Review of a minibinder against a bacterial carboxypeptidase regulatory-like domain-containing protein

An arginine on one of the target's strands stood out at this site, with a tyrosine and a phenylalanine of the binder both resting against it. The target was a bacterial carboxypeptidase regulatory-like domain-containing protein, possibly a single domain of it, and the binder had 79 residues. All structures and binding effects here came from computation, and none was measured.

Target sequence: MAAAGLVGCGEDRGLVPVTGTVTYNGEPVAGGEILFTPQDGSHAARGPLDDSGRYRLGTYGPRDGAVTGMHDVAVILRGPDKPVPEARKGQMMEEDMQGSGDPLIPERYFSPLTSGLTAEVTDDGSNEFDFTLTD

Starting binder: RRLVNPMHIPYQGENFYVDIFKEGDIYYFEVPDEDFELLEEFSIEEEDLGLDRYENEIERHRFLERMLRRVIRRIVENR

Backbone model:
């Protein structure tokens, strides 16, 4: 068995491999997340963006691909978590500030409803989608 | 029911990909762990969720992030 190929073999579940890169102002969107939401309302796919802004999508597990069809795409990248505000120490824990960092790309990209990004995933192509984000 | 808005919520070094579905006037939330095993699901009526009070989708998304961080904290604390 070719173990490395089993995750990307989405034919049994209608999944196909999907990869690509994301850049913003000429720089990779490194360390963020990308989400593909099928317009037909079926199963979403997601993946982390590596140091080069590269992703590989997973739906039911890491890197197993995405369903075919048109997708709305979101890209999320935030800065470091903010500290607990001084006025709220004793009421809040540091854990409450997780995910609180400022957007490092325009915040409209964080939701499939506002990003304006789409991709058509097919079962007969490479399914490599590169996104260049703008202000 | 129809998937409307998956969200990424990091917490304590763990990544939660919350799926939000809508059917009629009810929003359904599914909270899996990193292995895609369902930890919790719940629902909120559209009127009680109150997304219409926000002027745009960015503000609605911010509200959902805050709410889901609190839910995820509670789930993690009860493990």
């Amino acid at each position: 068995m070719a173990a490395a190929g089993l995750v990307g073999c989405g034919e049994d579940r209608g999944l196909v491999p999907v990869t690509g890169t994301v850049t913003y102002n000429g720089e990779p969107v490194a360390g963020g997340e990308i989400l593909f939401t099928p317009q037909d309302g079926s199963h979403a796919a997601r993946g982390p963006l590596d140091d080069s802004g590269r992703y590989r999508l997973g739906t039911y597990g890491p890197r197993d691909g995405a369903v075919t069809g048109m997708h709305d795409v979101a890209v999320i990248l935030r800065g470091p978590d903010k500290p607990v505000p001084e006025a709220r120490k004793g009421q809040m824990m540091e854990e409450d500030m997780q995910g609180s960092g400022d957007p490092l790309i325009p915040e409209r990209y964080f939701s499939p409803l506002t990003s304006g990004l789409t991709a058509e995933v097919t079962d007969d192509g490479s399914n490599e989608f590169d996104f260049t984000l703008t202000d | 029911r129809r998937l409307v808005n998956p969200m990424h919520i990091p917490y304590q070094g763990e990544n939660f990909y919350v799926d939000i579905f809508k059917e009629g006037d009810i929003y359904y939330f599914e909270v899996p762990d990193e292995d895609f095993e369902l930890l919790e699901e719940f629902s909120i009526e559209e009127e009680d969720l109150g997304l219409d009070r926000y002027e745009n989708e960015i503000e609605r998304h911010r509200f959902l992030e805050r709410m889901l961080r609190r839910v995820i904290r509670r789930i993690v604390e009860n493990r």

That arginine was the target's Arg46. The binder's opening loop lay over target Gly41 and Ala44, and its first two strands met Glu33 and Leu35. Its helix ran past the target's Glu107, Phe110 and Leu113 and formed salt bridges to Glu107, Arg78 and Asp96. Each variant carried one swap in the binder and was compared with the running best, initially the starting design.

The E65K swap sharply weakened predicted affinity. Binder Glu65, on the helix, had formed a salt bridge with target Arg78, and with lysine there the complex could not be modelled with confidence. Reversing the charge probably turned an attraction into a repulsion.

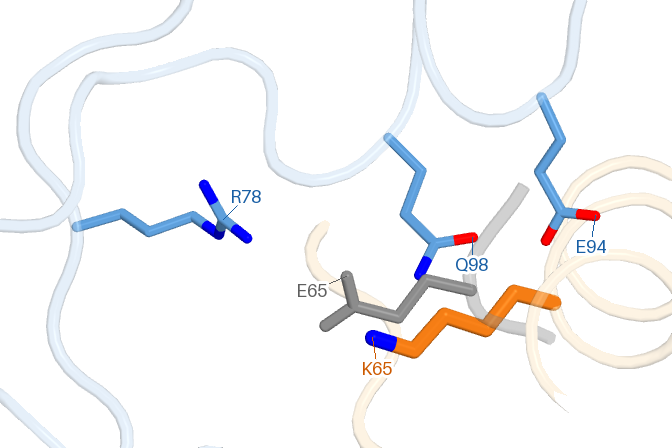
Close-up of E65K with target Arg78, Glu94 and Gln98, showing the old side chain in gray, the new one in orange and target residues in blue. Throughout, dashed lines are the polar contacts of just the one model drawn; only those that persist from model to model count as bonds in the text.

With N5D, the binder was predicted to grip the target about the same. Asn5, in its opening loop, had only grazed target Ser111 and Pro112. Aspartate made a hydrogen bond to Ser111, and binder Glu65 gained one to target Ser100. Exposed hydrogen bonds often do little more than replace bonds to water, which may explain the tie. The swap was not kept.

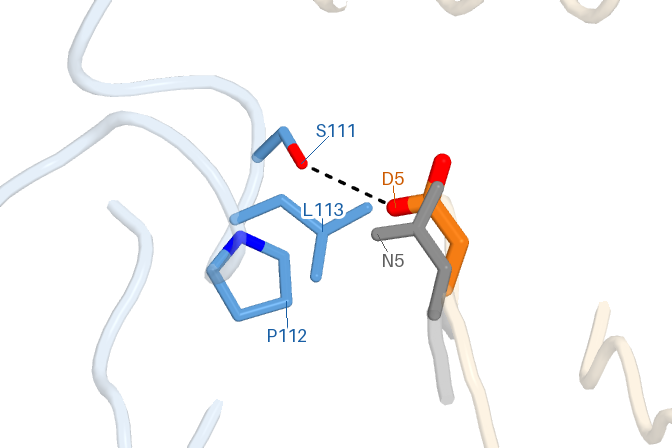
Close-up of N5D with target Ser111, Pro112 and Leu113.

The R62Y variant looked like a step backward in the predictions. Arg62, on the binder's helix, had lain against target Glu107 and formed a salt bridge with it. The tyrosine variant had no reliable placement on the target, plausibly because a neutral ring could not replace that charge pairing.

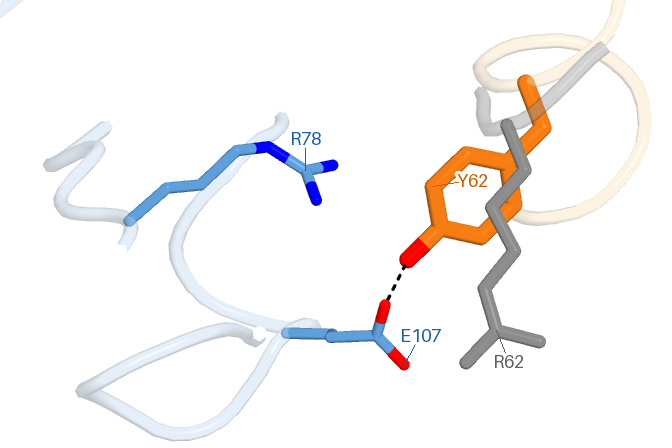
Close-up of R62Y with target Arg78 and Glu107.

The D19V swap greatly reduced predicted affinity and left the binding arrangement uncertain. Asp19, on the binder's second strand, had made only slight contact with target Arg46. Charges attract even without close contact, so the acid may have mattered more than that light touch suggested.

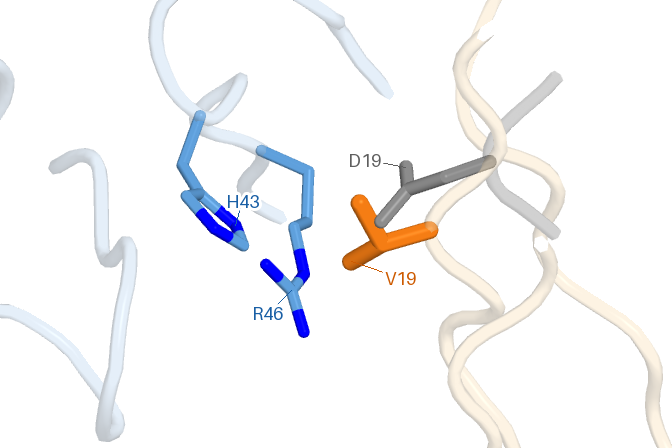
Close-up of D19V with target His43 and Arg46.

With F36H, the binder was predicted to hold the target better. Phe36, in a binder loop, had rested on target Arg46, Tyr60 and Gly61. Histidine stayed against Tyr60 and added hydrogen bonds to the backbone of Thr59 and Tyr60. Elsewhere, binder Glu65 gained a bond to target Ser100, while binder Tyr17 lost contact with target Leu35. A smaller, polar ring probably suited the exposed backbone better than a purely hydrophobic one. This variant became the running best, and His36 was carried forward.

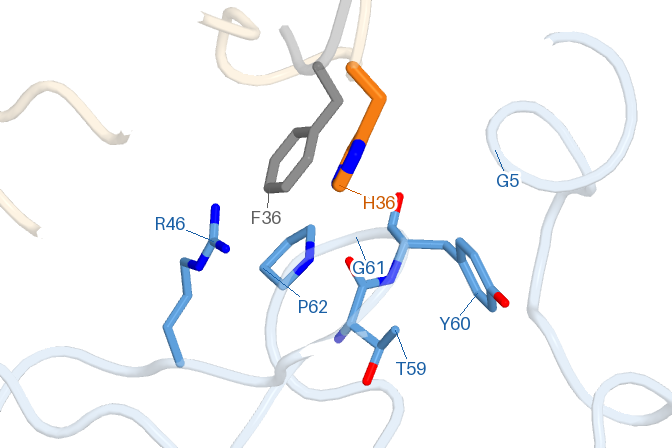
Close-up of F36H with target Arg46, Thr59, Tyr60, Gly61 and Pro62.

The I58Y variant looked like a major setback in the modelling. Ile58, on the binder's helix, had leaned on target Arg108, and tyrosine yielded no dependable complex. The larger ring may not have fitted where the compact branched side chain had sat.

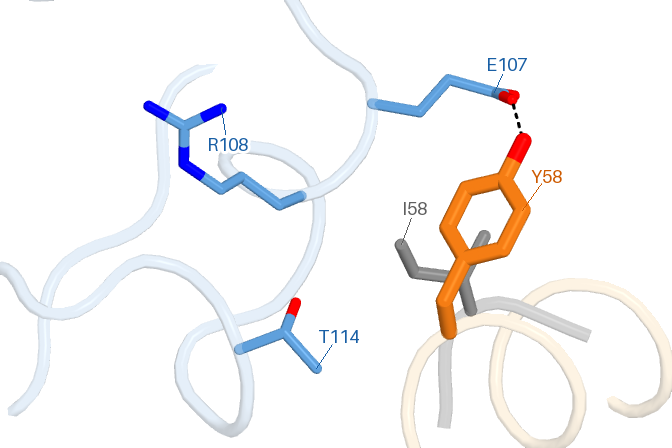
Close-up of I58Y with target Glu107, Arg108 and Thr114.

The Y11L swap lowered predicted affinity. Tyr11, on the binder's first strand, had just brushed target Asp81, and leucine made no lasting contact. Binder Gln12 lost its backbone hydrogen bond to Asp81, and binder Arg69 its bond to the backbone of target Gly99. The tyrosine may have helped position its neighbours.

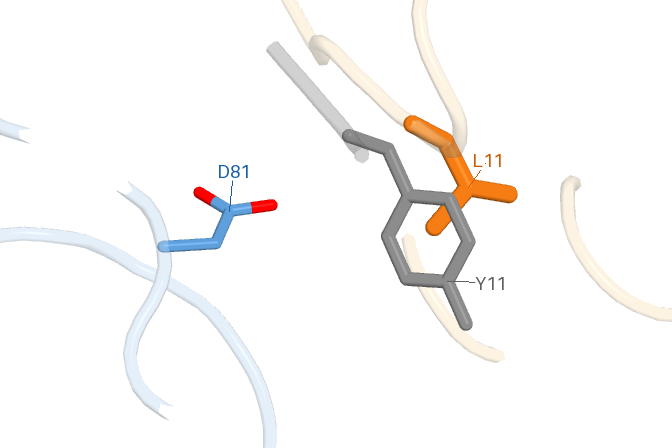
Close-up of Y11L with target Asp81.

With E30Q, the predicted grip was worse. Neither glutamate nor glutamine at this position on the binder's third strand touched the target consistently, and the only change was added packing of binder Asn5 on target Pro112. The contacts did not explain the decline.

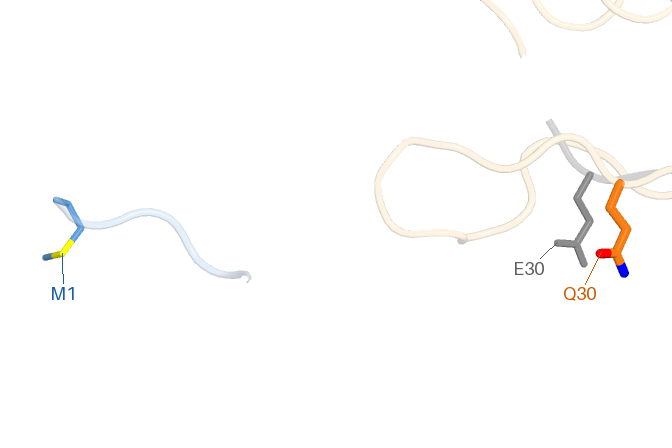
Close-up of E30Q with target Met1.

The Y17E variant came out far behind in predicted binding. Tyr17, on the binder's second strand, had hydrogen-bonded to target Glu33 while lying against both Glu33 and Arg46. No trustworthy complex emerged with glutamate. Removing the ring and putting an acid beside Glu33 probably cost more than any attraction to Arg46 could repay.

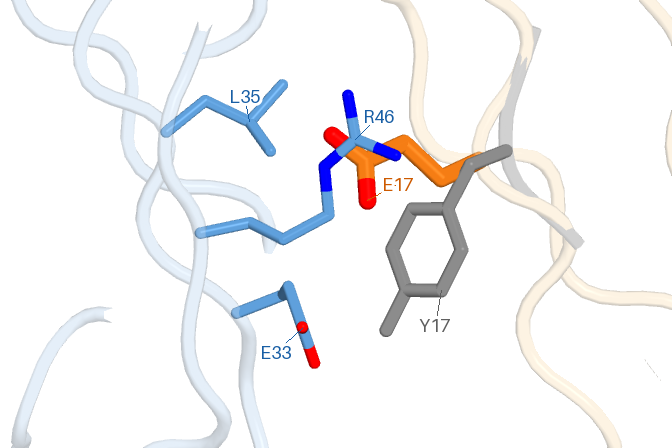
Close-up of Y17E, laid onto the earlier design's pose, with target Glu33, Leu35 and Arg46.

The L3H swap cut predicted affinity severely. Leu3, in the binder's opening loop, had nestled against target Gly41, His43 and Ala44, with a backbone-to-backbone hydrogen bond to Gly41. Histidine retained only the Ala44 contact, and binder Tyr17, His36 and His61 each lost an interaction too. Leucine's shape and hydrophobic surface seemed to seat this loop in a way that a flat, polar ring could not.

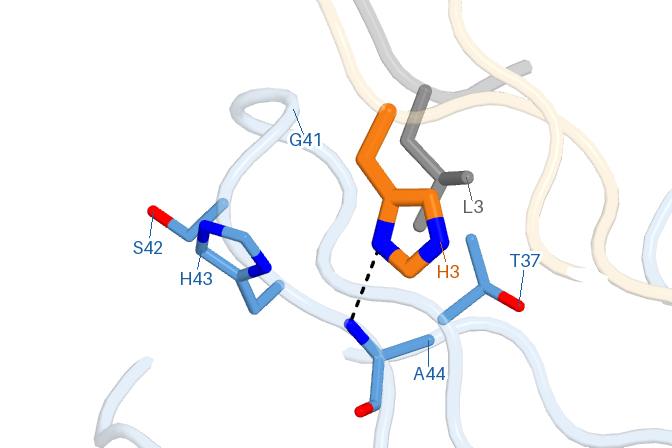
Close-up of L3H with target Thr37, Gly41, Ser42, His43 and Ala44.

With H61L, the binder was expected to grip less well. His61, on its helix, had packed against target Phe110 and Ser111 and hydrogen-bonded to the Phe110 backbone. Leucine preserved the packing without the bond, and binder Arg69 lost its bond to target Gly99. A wholly nonpolar side chain may have been a poor neighbour for the backbone and serine hydroxyl there.

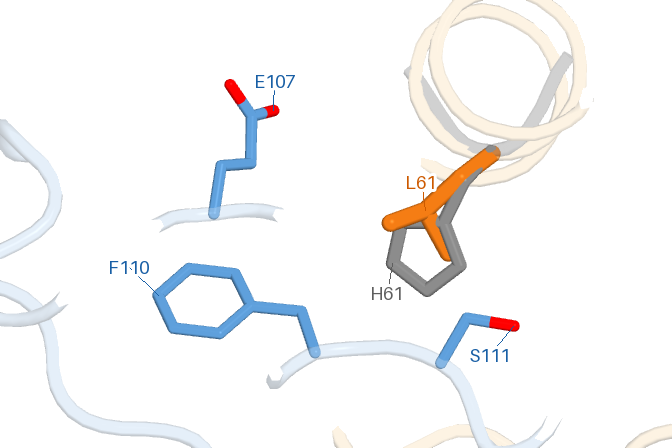
Close-up of H61L with target Glu107, Phe110 and Ser111.

The E30D variant looked like a large step backward in the predictions. Like glutamate, aspartate had no persistent target contact, yet hydrogen bonds from binder Leu3, Gln12 and His36 to target Gly41, Asp81 and Tyr60, respectively, disappeared. Since the charge was unchanged, the shorter side chain may have unsettled the binder's own sheet, which aspartate generally suits poorly.

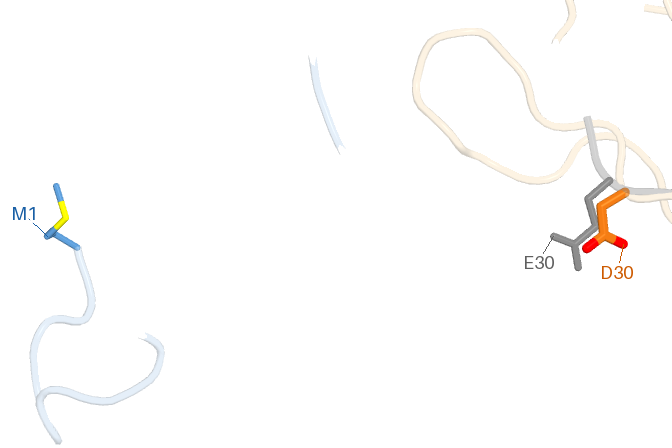
Close-up of E30D with target Met1.

The H61Q swap left predicted affinity essentially as it was. Glutamine still touched target Ser111 but gave up histidine's packing and hydrogen bond with Phe110, while binder Pro6 and Ile58 picked up contacts with target Leu35 and Glu107. That hydrogen bond therefore appeared dispensable, and the contrast with leucine suggested that polarity mattered more. His61 stayed in the running best.

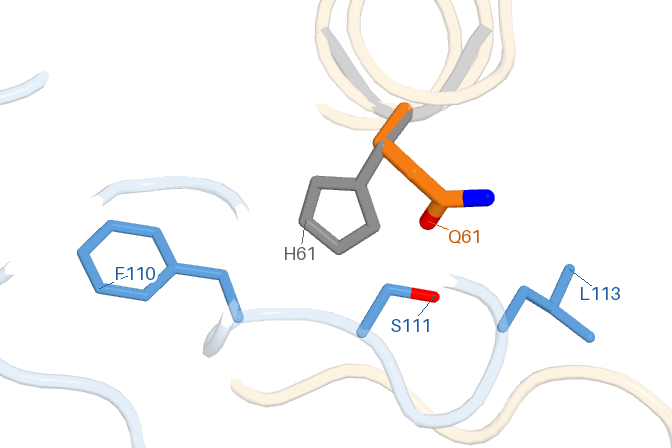
Close-up of H61Q with target Phe110, Ser111 and Leu113.

With E57I, the modelled grip was much worse. Glu57, on the binder's helix, had rested on target Leu113 and Thr114, and isoleucine did the same. Binder Arg73 even gained a salt bridge to target Glu94. These contacts did not account for the drop, though the lost charge or glutamate's better fit to a helix might have.

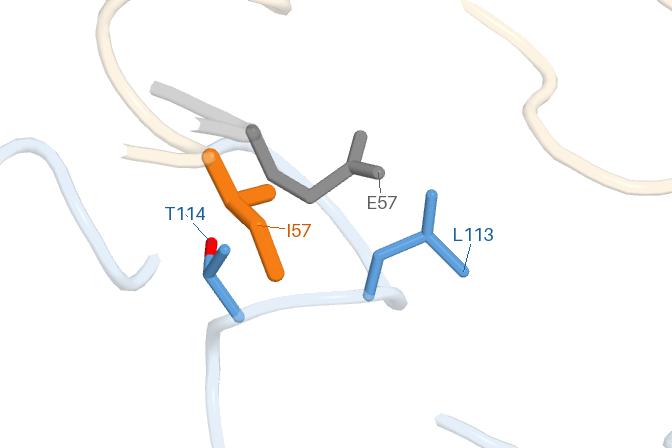
Close-up of E57I with target Leu113 and Thr114.

The E57W variant looked much weaker in predicted binding. Tryptophan kept glutamate's contacts with target Leu113 and Thr114 and added a hydrogen bond to Ser111, but binder Leu3 and Arg69 lost their bonds to target Gly41 and Gly99. Both hydrophobic replacements had fared badly, suggesting that this position needed its acid, or at least a flexible polar side chain, despite the nearby leucine.

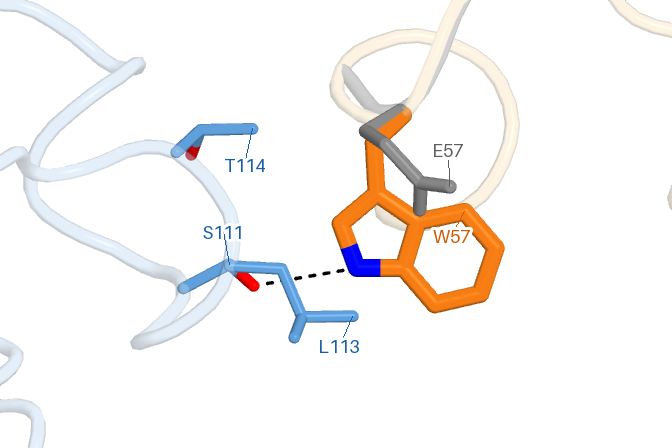
Close-up of E57W with target Ser111, Leu113 and Thr114.

The L3A swap weakened predicted affinity by a wide margin. Alanine kept the backbone hydrogen bond to target Gly41 but none of leucine's packing on Gly41, His43 and Ala44. Binder Pro6 also came away from target Thr37. Together with the histidine result, this pointed to the leucine side chain as an anchor, with the backbone bond insufficient by itself.

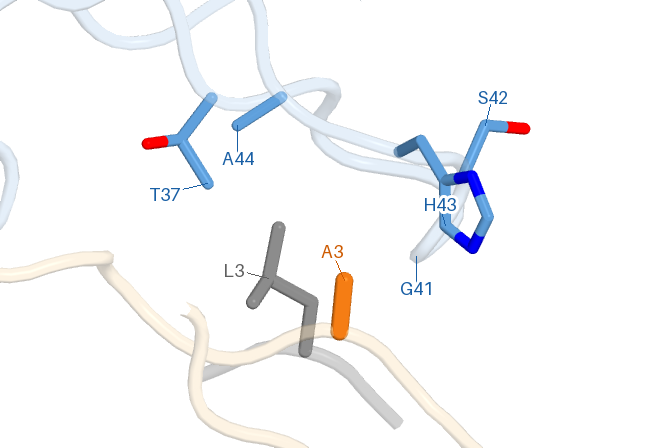
Close-up of L3A with target Thr37, Gly41, Ser42, His43 and Ala44.

With R1M, the binder was computed to hold the target less well. Its first residue made no regular target contact as either arginine or methionine. Distant binder Arg69 lost a hydrogen bond to the backbone of target Gln98, but the contacts offered no direct explanation.

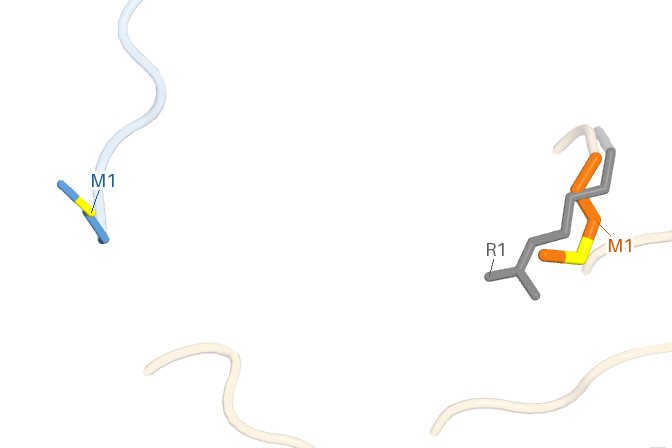
Close-up of R1M with target Met1.

The H8A variant looked like a large improvement in the predictions. His8, on the binder's first strand, had pressed against target Glu33, Leu35 and Ile76, and alanine retained the Glu33 and Ile76 contacts. Binder Pro10 now packed on target Ile76 and Arg78, and binder Asn15 hydrogen-bonded to Glu33, although His36 lost its bond to the target's Tyr60 backbone. Removing the ring probably let the binder's strands settle closer to the target. This variant became the running best.

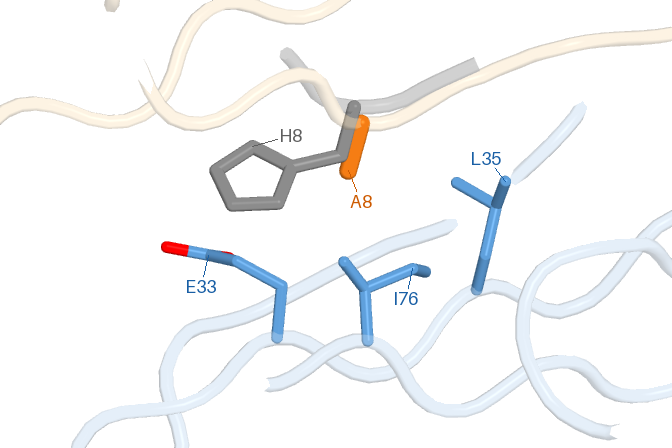
Close-up of H8A with target Glu33, Leu35 and Ile76.

The best design overall carried F36H and H8A. It was predicted to bind far better than the start, and its interface was modelled with confidence.

Final binder: RRLVNPMAIPYQGENFYVDIFKEGDIYYFEVPDEDHELLEEFSIEEEDLGLDRYENEIERHRFLERMLRRVIRRIVENR

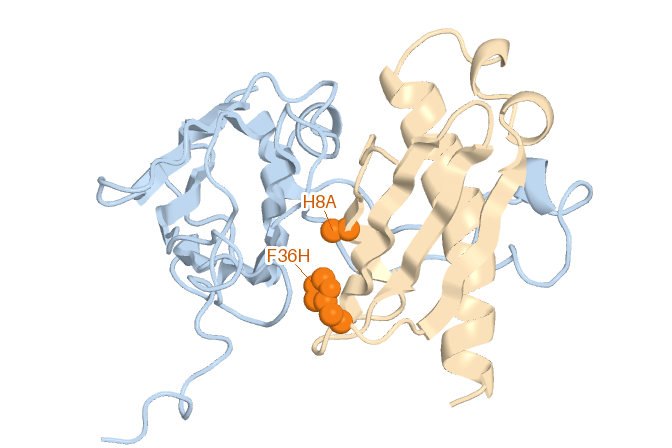
The whole final complex, with the target in pale blue, the binder in pale orange and the side chains that differ from the start as orange spheres.

For this target, the predictions favored a close fit along the strands and neighbouring loops. That meant leucine at binder position 3 against target Gly41 and Ala44, a small side chain at 8 over Glu33 and Ile76, and a polar ring at 36 beside Thr59 and Tyr60. Tyrosine at 17 spanned target Glu33 and Arg46, supported by aspartate at 19, which formed a salt bridge with Arg46 in the final model.

Along the binder's helix, they favored complementary charges, with Glu65 facing target Arg78 and Arg62 facing target Glu107. They also preferred glutamate at 57, compact isoleucine at 58, and histidine or glutamine at 61. Binder Arg69 and Arg70 paired with target Asp81 and Asp96, while binder Arg66 sat near the like-charged target Arg88, but none of these positions was varied.

The changes to avoid, by these predictions, were removing or reversing paired charges, shrinking Leu3 or making it polar, placing bulky rings at 8 or 58, and putting hydrophobic side chains at 57 or 61. Binder Arg1, Tyr11 and Glu30 also appeared worth keeping, since replacing them lowered predicted binding even though they had little or no contact with the target.